# Refining a helical minibinder against a chagasin domain

The starting design is a 74-residue minibinder whose three helices rest mainly on loops of its target, the proteinase inhibitor I42 chagasin domain-containing protein from Methanocella arvoryzae. Every structure and every effect on binding described here comes from computation, not measurement.

Target sequence: MYSNNNQNYNVKFMTTIAGLGSNGQVLEIHLRERLEIRLPESRISGYMWKYHEPGCPRLQLEDSDYREKGEARFTGLGERWWRFNAIATGECRLVFSLIRPWSAPSQEYFIVVRVS

Starting design: SAEVARFVDIFGVTDEDLPGYKRYIEQLKRDLAEARASGSADARERAAELAELIPAMENLHRGLEAVLEERRRQ

On the binder's first helix, E3 hydrogen-bonds to the backbone of target R73, F74 and T75, and to the T75 side chain. Binder F7, I10 and F11 cover a neighbouring target surface that includes P40, Y47, L77 and L98. On the second helix, D17 forms a salt bridge with target R100, while Y21 and Y24 lie against target W102. The third helix gathers L53, A56, M57 and L60 around target I44.

Each step mutates the working design, meaning the best binder so far, and is judged against it.

## Contacts with the target's loops

The predicted effect of F7→W/D17→R on binding is strongly negative. Before the change, binder F7 sits against target S42, S45, Y47 and T75, and binder D17 pairs with target R100. Afterwards, the binder cannot be placed reliably. Tryptophan may be too bulky for the site, and arginine would bring like charges together, but this step cannot separate the two.

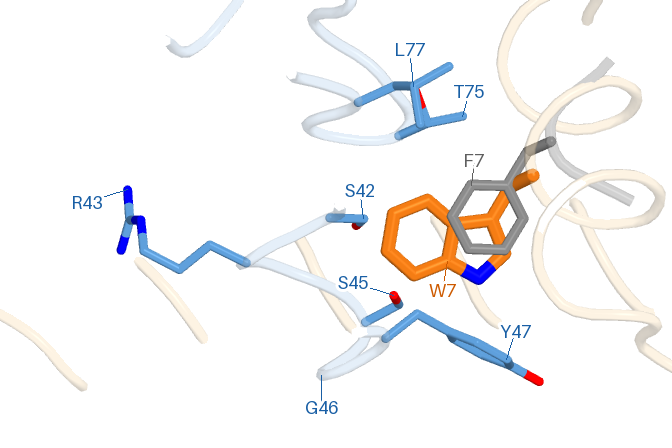
Binder F7→W near target S42, S45, Y47 and T75, with the variant overlaid on the earlier pose, the old side chain in gray, the new one in orange and target residues in blue. Dashes in these pictures mark polar contacts in a single prediction; a bond that most other predictions lack is treated as absent in the text.

Should M57→Q be made, recognition of the target is expected to deteriorate. Methionine rests against target I44, whereas glutamine hydrogen-bonds to its backbone. Binder V13 gains contact with target Y47, but binder Y21 loses its own bond to the I44 backbone and its contact with target S45, and binder L60 comes away from I44. The new polar interaction seems to cost more in disturbed neighbours than it returns.

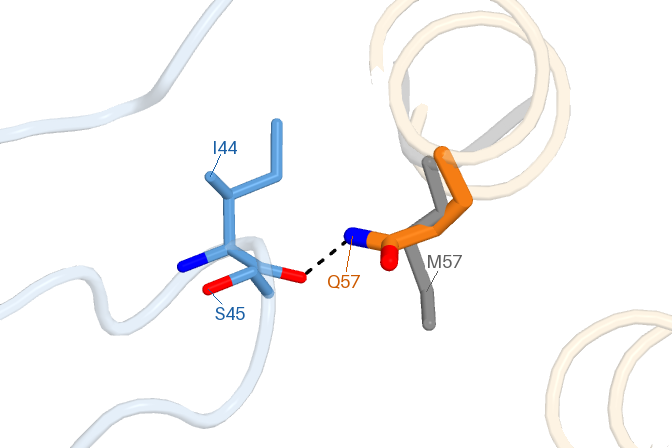
Binder M57→Q beside target I44 and S45.

A note on E3→N/D17→P: predicted binding goes down. The glutamate's hydrogen bonds to target R73, F74 and T75 give way to a bond from the shorter asparagine to the backbone of target E71. Proline makes a backbone hydrogen bond with target W102 but has no charge to pair with target R100. Either loss could explain the decline.

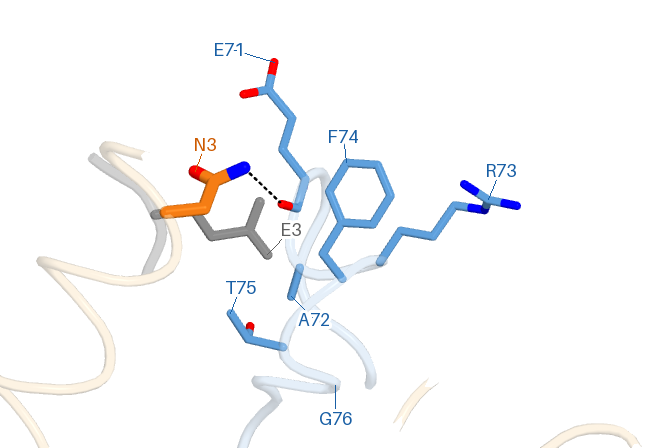
Binder E3→N beside the target loop from E71 to G76.

## The surface around target Y47 and its edges

Think of F11→Y/M57→A as roughly neutral for modelled binding. Tyrosine keeps most of the phenylalanine's packing and adds hydrogen bonds to the backbone of target P40, E41 and S42, while alanine hardly reaches target I44. A gain may be cancelling a loss, or neither mutation may matter much. The starting sequence remains the working design.

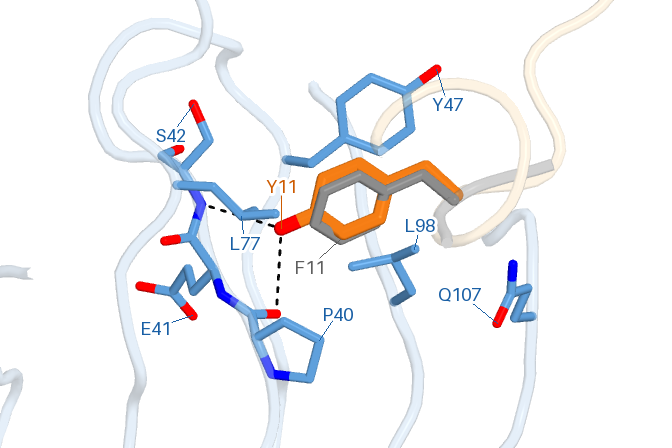
Binder F11→Y among target P40, E41, S42, Y47, L77 and L98.

The computed effect of F11→I on binding is positive. Isoleucine gives up the ring's contacts with target P40 and E41 but keeps those with Y47, L77 and L98, along with the binder's backbone hydrogen bond to target Q107. Its neighbours adjust: binder F7 shifts from target Y47 to L77, binder V13 settles against Y47, and binder D17 hydrogen-bonds to that same tyrosine. A smaller, branched hydrophobic residue probably lets the surrounding stretch fit better. I11 joins the working design.

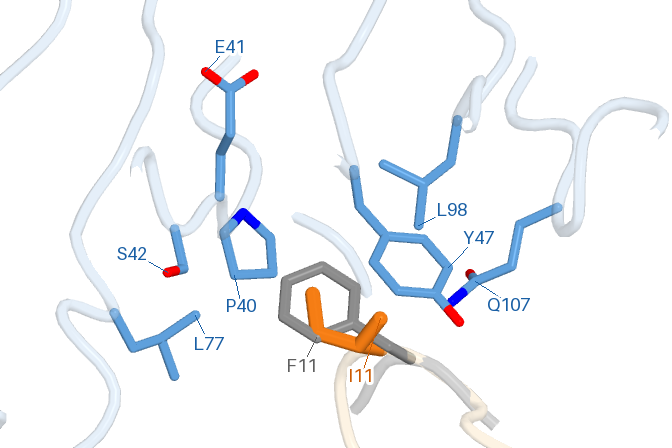
Binder F11→I among target P40, E41, Y47, L77, L98 and Q107.

Should I11→F/A56→E be made, recognition is predicted to weaken. Glutamate keeps the alanine's contact with target I44 and adds a salt bridge to target R43. Phenylalanine regains target P40 and E41, but binder F7 leaves target L77, binder V13 leaves target Y47, and binder D17 loses a hydrogen bond to target W102. Given the previous step, the restored ring is the likelier cause.

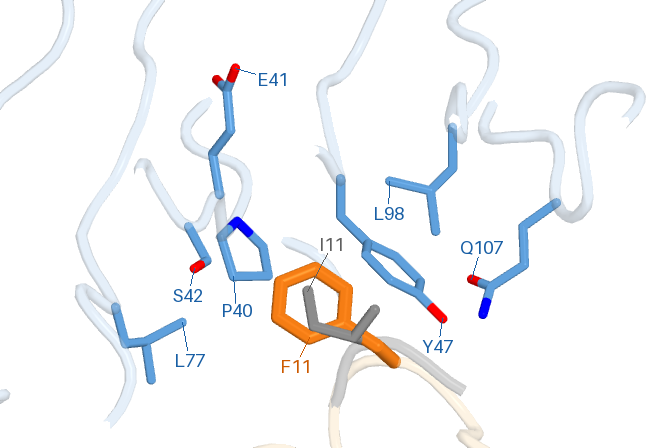
Binder I11→F with target P40, E41, Y47, L77 and L98.

A note on G12→R/A56→D: predicted binding goes up. Glycine, in the loop after the binder's first helix, only grazes target Q107, whereas the long arginine side chain lies against it. Aspartate touches target I44 as alanine does, and binder V4 gains contact with target T75. The added packing may help, as may a negative charge near target R43, but neither mutation is tested alone. Both are carried forward.

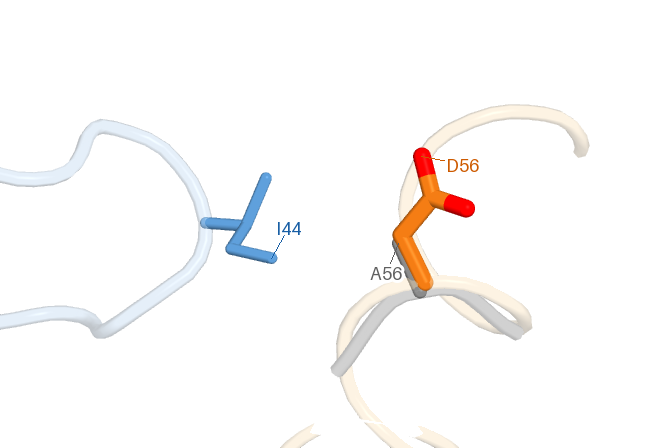
Binder A56→D next to target I44.

Think of I11→F/N59→R as a major downgrade to predicted binding. Arginine leans on target F74, which asparagine scarcely reaches, and phenylalanine extends to target P40, E41 and S42. Once again, binder F7 loses target L77 and binder V13 loses target Y47, and now binder V4 also parts from target T75. The repeated pattern suggests that the ring gains its contacts at its neighbours' expense, although R59 may add to the damage.

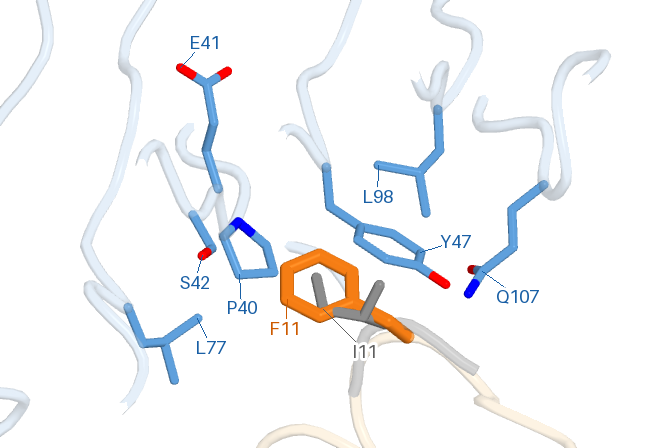
Binder I11→F with target P40, E41, S42, Y47, L77 and L98.

## The target loop carrying F74 and T75, and its surroundings

The modelled effect of V4→I/L28→K on binding is positive. Valine rests on target T75, while the larger isoleucine meets the ring of target F74, a natural hydrophobic partner. Binder E3 also gains packing against target R73, though binder D56 eases away from target I44. Binder position 28 has no lasting contact with the target as either leucine or lysine. The contacts point toward I4, but an indirect contribution from K28 remains possible. Both enter the working design.

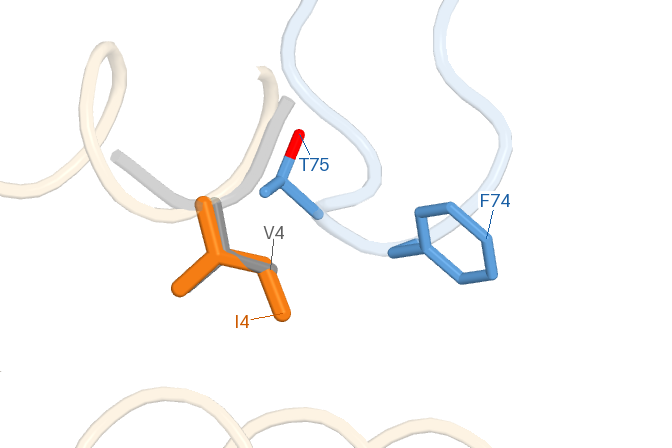
Binder V4→I beside target F74 and T75.

Should F7→I/L60→I be made, recognition is expected to deteriorate sharply. In the working design, F7 covers target S42, S45, T75 and L77, and binder L60 covers target I44, S45 and T75, so each spans separate target loops. The variant has no dependable bound arrangement. Isoleucine is also hydrophobic, but it branches next to the backbone and may lack the reach or shape needed at one or both sites.

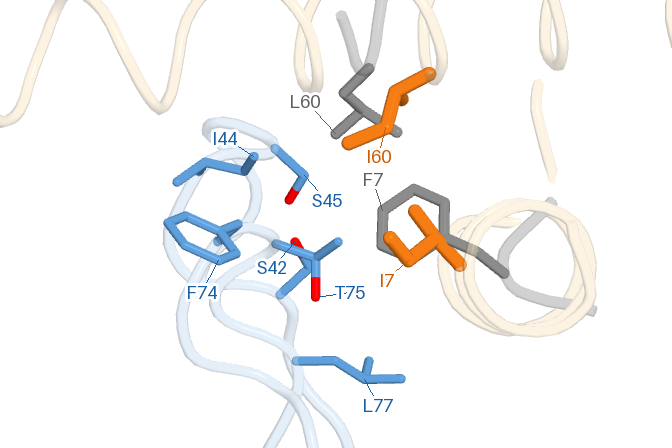
Binder F7→I/L60→I with target S42, I44, S45, F74, T75 and L77.

A note on E3→K/F7→P: computed binding drops steeply. No trustworthy placement emerges, so the explanation rests on the old contacts. Lysine cannot accept hydrogen bonds from the backbone of target R73, F74 and T75 as glutamate can. Proline removes the ring lying between target S45 and T75, and it tends to break helices. Either mutation could be enough.

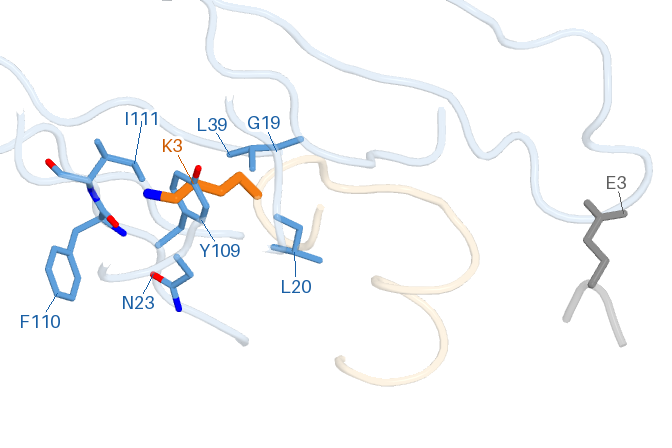
Binder E3→K, with the variant overlaid on the earlier pose and target G19, L20, N23, L39, Y109, F110 and I111 drawn.

Think of S1→L/G20→M as a large downgrade to modelled binding. Serine brushes target F74, and leucine finds no steady partner. Methionine lies against target W102, which glycine hardly meets. Elsewhere, binder I11 gains contact with target L77, and binder E3 loses its packing against target R73. These modest changes do not explain so large a decline.

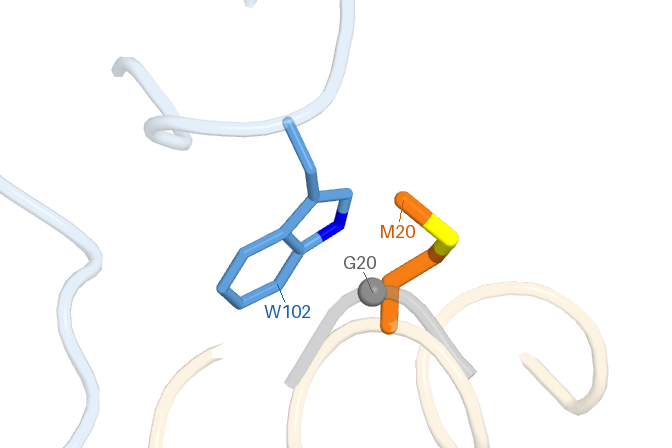
Binder G20→M beside target W102.

The predicted effect of E3→G/R6→F on binding is strongly negative. Glycine loses the glutamate's whole hydrogen-bond network and retains only a glancing contact with target T75. Binder R6 just skims target L77, but F6 spreads over target P40, E41, S42, S45, Y47 and L77. Meanwhile, binder F7 loses target T75 and L77, and binder R12 loses target Q107. The first helix seems to shift, with its polar anchor gone and a new ring competing for F7's site.

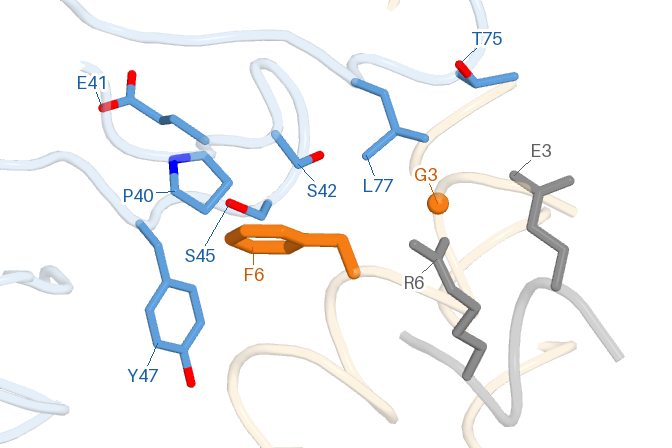
Binder E3→G/R6→F near target P40, S42, Y47, T75 and L77, with the old binder overlaid on the new pose.

## Around target R43 and W102

Should D31→E/D56→E be made, recognition is predicted to continue essentially unaltered. Binder position 31 has no steady target contact in either form. At binder position 56, aspartate only grazes target R43 and I44, while the longer glutamate forms a salt bridge with the former and rests on the latter. The cost of shedding water and ordering flexible side chains may offset that attraction. The working design keeps both aspartates.

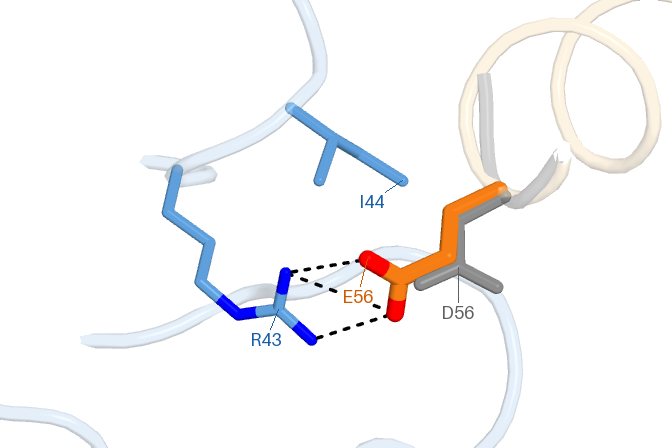
Binder D56→E beside target R43 and I44.

A note on G20→F: modelled binding goes down. Phenylalanine turns the glycine's faint contact with target W102 into real packing, and no other contact changes, so the contacts alone do not account for the result. Since the methionine variant also fares poorly, albeit alongside another mutation, bulk here may crowd a tryptophan already bordered by binder D17, Y21 and Y24.

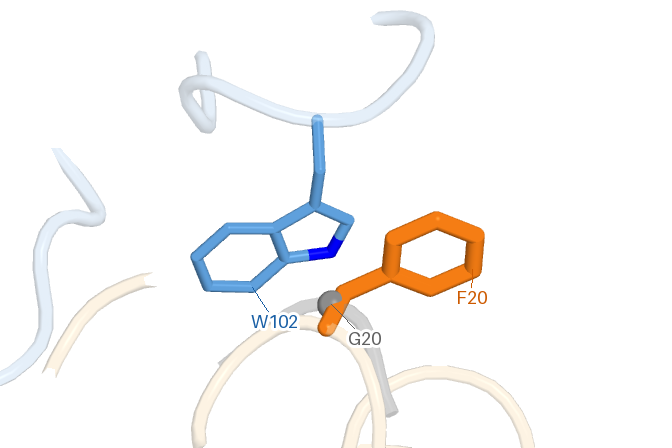
Binder G20→F beside target W102.

Think of Y24→Q as a downgrade to predicted binding. Tyrosine lies against target G46, P101 and W102. Glutamine keeps the last two but loses G46, while binder D17 gains packing against target W102. A broad aromatic face probably suits the proline and tryptophan rings better than a flexible amide does, and Y24 stays.

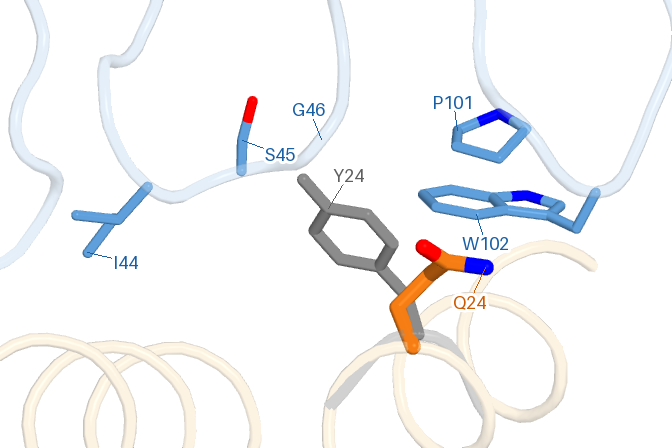
Binder Y24→Q among target I44, S45, G46, P101 and W102.

## The whole interface

The best design carries V4→I/F11→I/G12→R/L28→K/A56→D. It is predicted to bind far better than the starting design, and its interface is modelled with confidence.

Final design: SAEIARFVDIIRVTDEDLPGYKRYIEQKKRDLAEARASGSADARERAAELAELIPDMENLHRGLEAVLEERRRQ

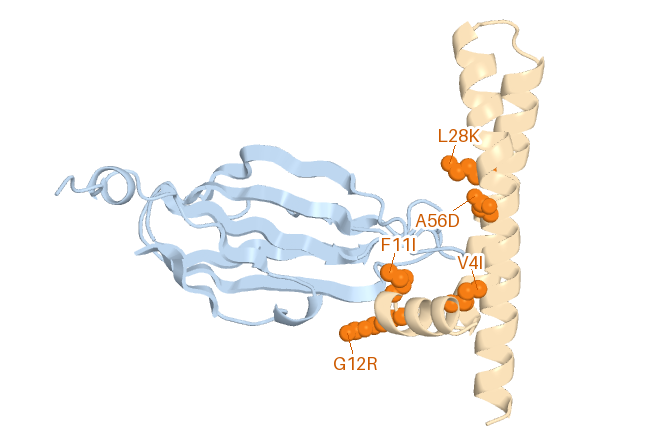
The final complex, with the target in pale blue, the binder in pale orange and the side chains that differ from the start as orange spheres.

On the binder's first helix, the predictions favor glutamate at position 3 to hydrogen-bond with target R73 to T75, and phenylalanine at position 7 to span target S45, T75 and L77, although both are only ever changed in paired mutations. The clearest gain comes from isoleucine in place of phenylalanine at position 11, facing target Y47 and L98. Binder I4 against target F74 and binder R12 against target Q107 each belong to a favorable pair.

On the second helix, the favored pattern is an acidic residue at position 17 opposite target R100, glycine at position 20, and an aromatic residue at position 24 against target P101 and W102. Binder Y21, never mutated here, bonds to the backbone of target I44, while L53 and L60 of the third helix give that isoleucine hydrophobic cover.

The predictions argue against bulk at binder position 20 and glutamine at position 57 and, less directly, against proline or reversed charges at the anchoring positions. They also show that an extra hydrogen bond, salt bridge or ring does not guarantee a gain. For this target, they favor side chains that fit while leaving their neighbours well seated.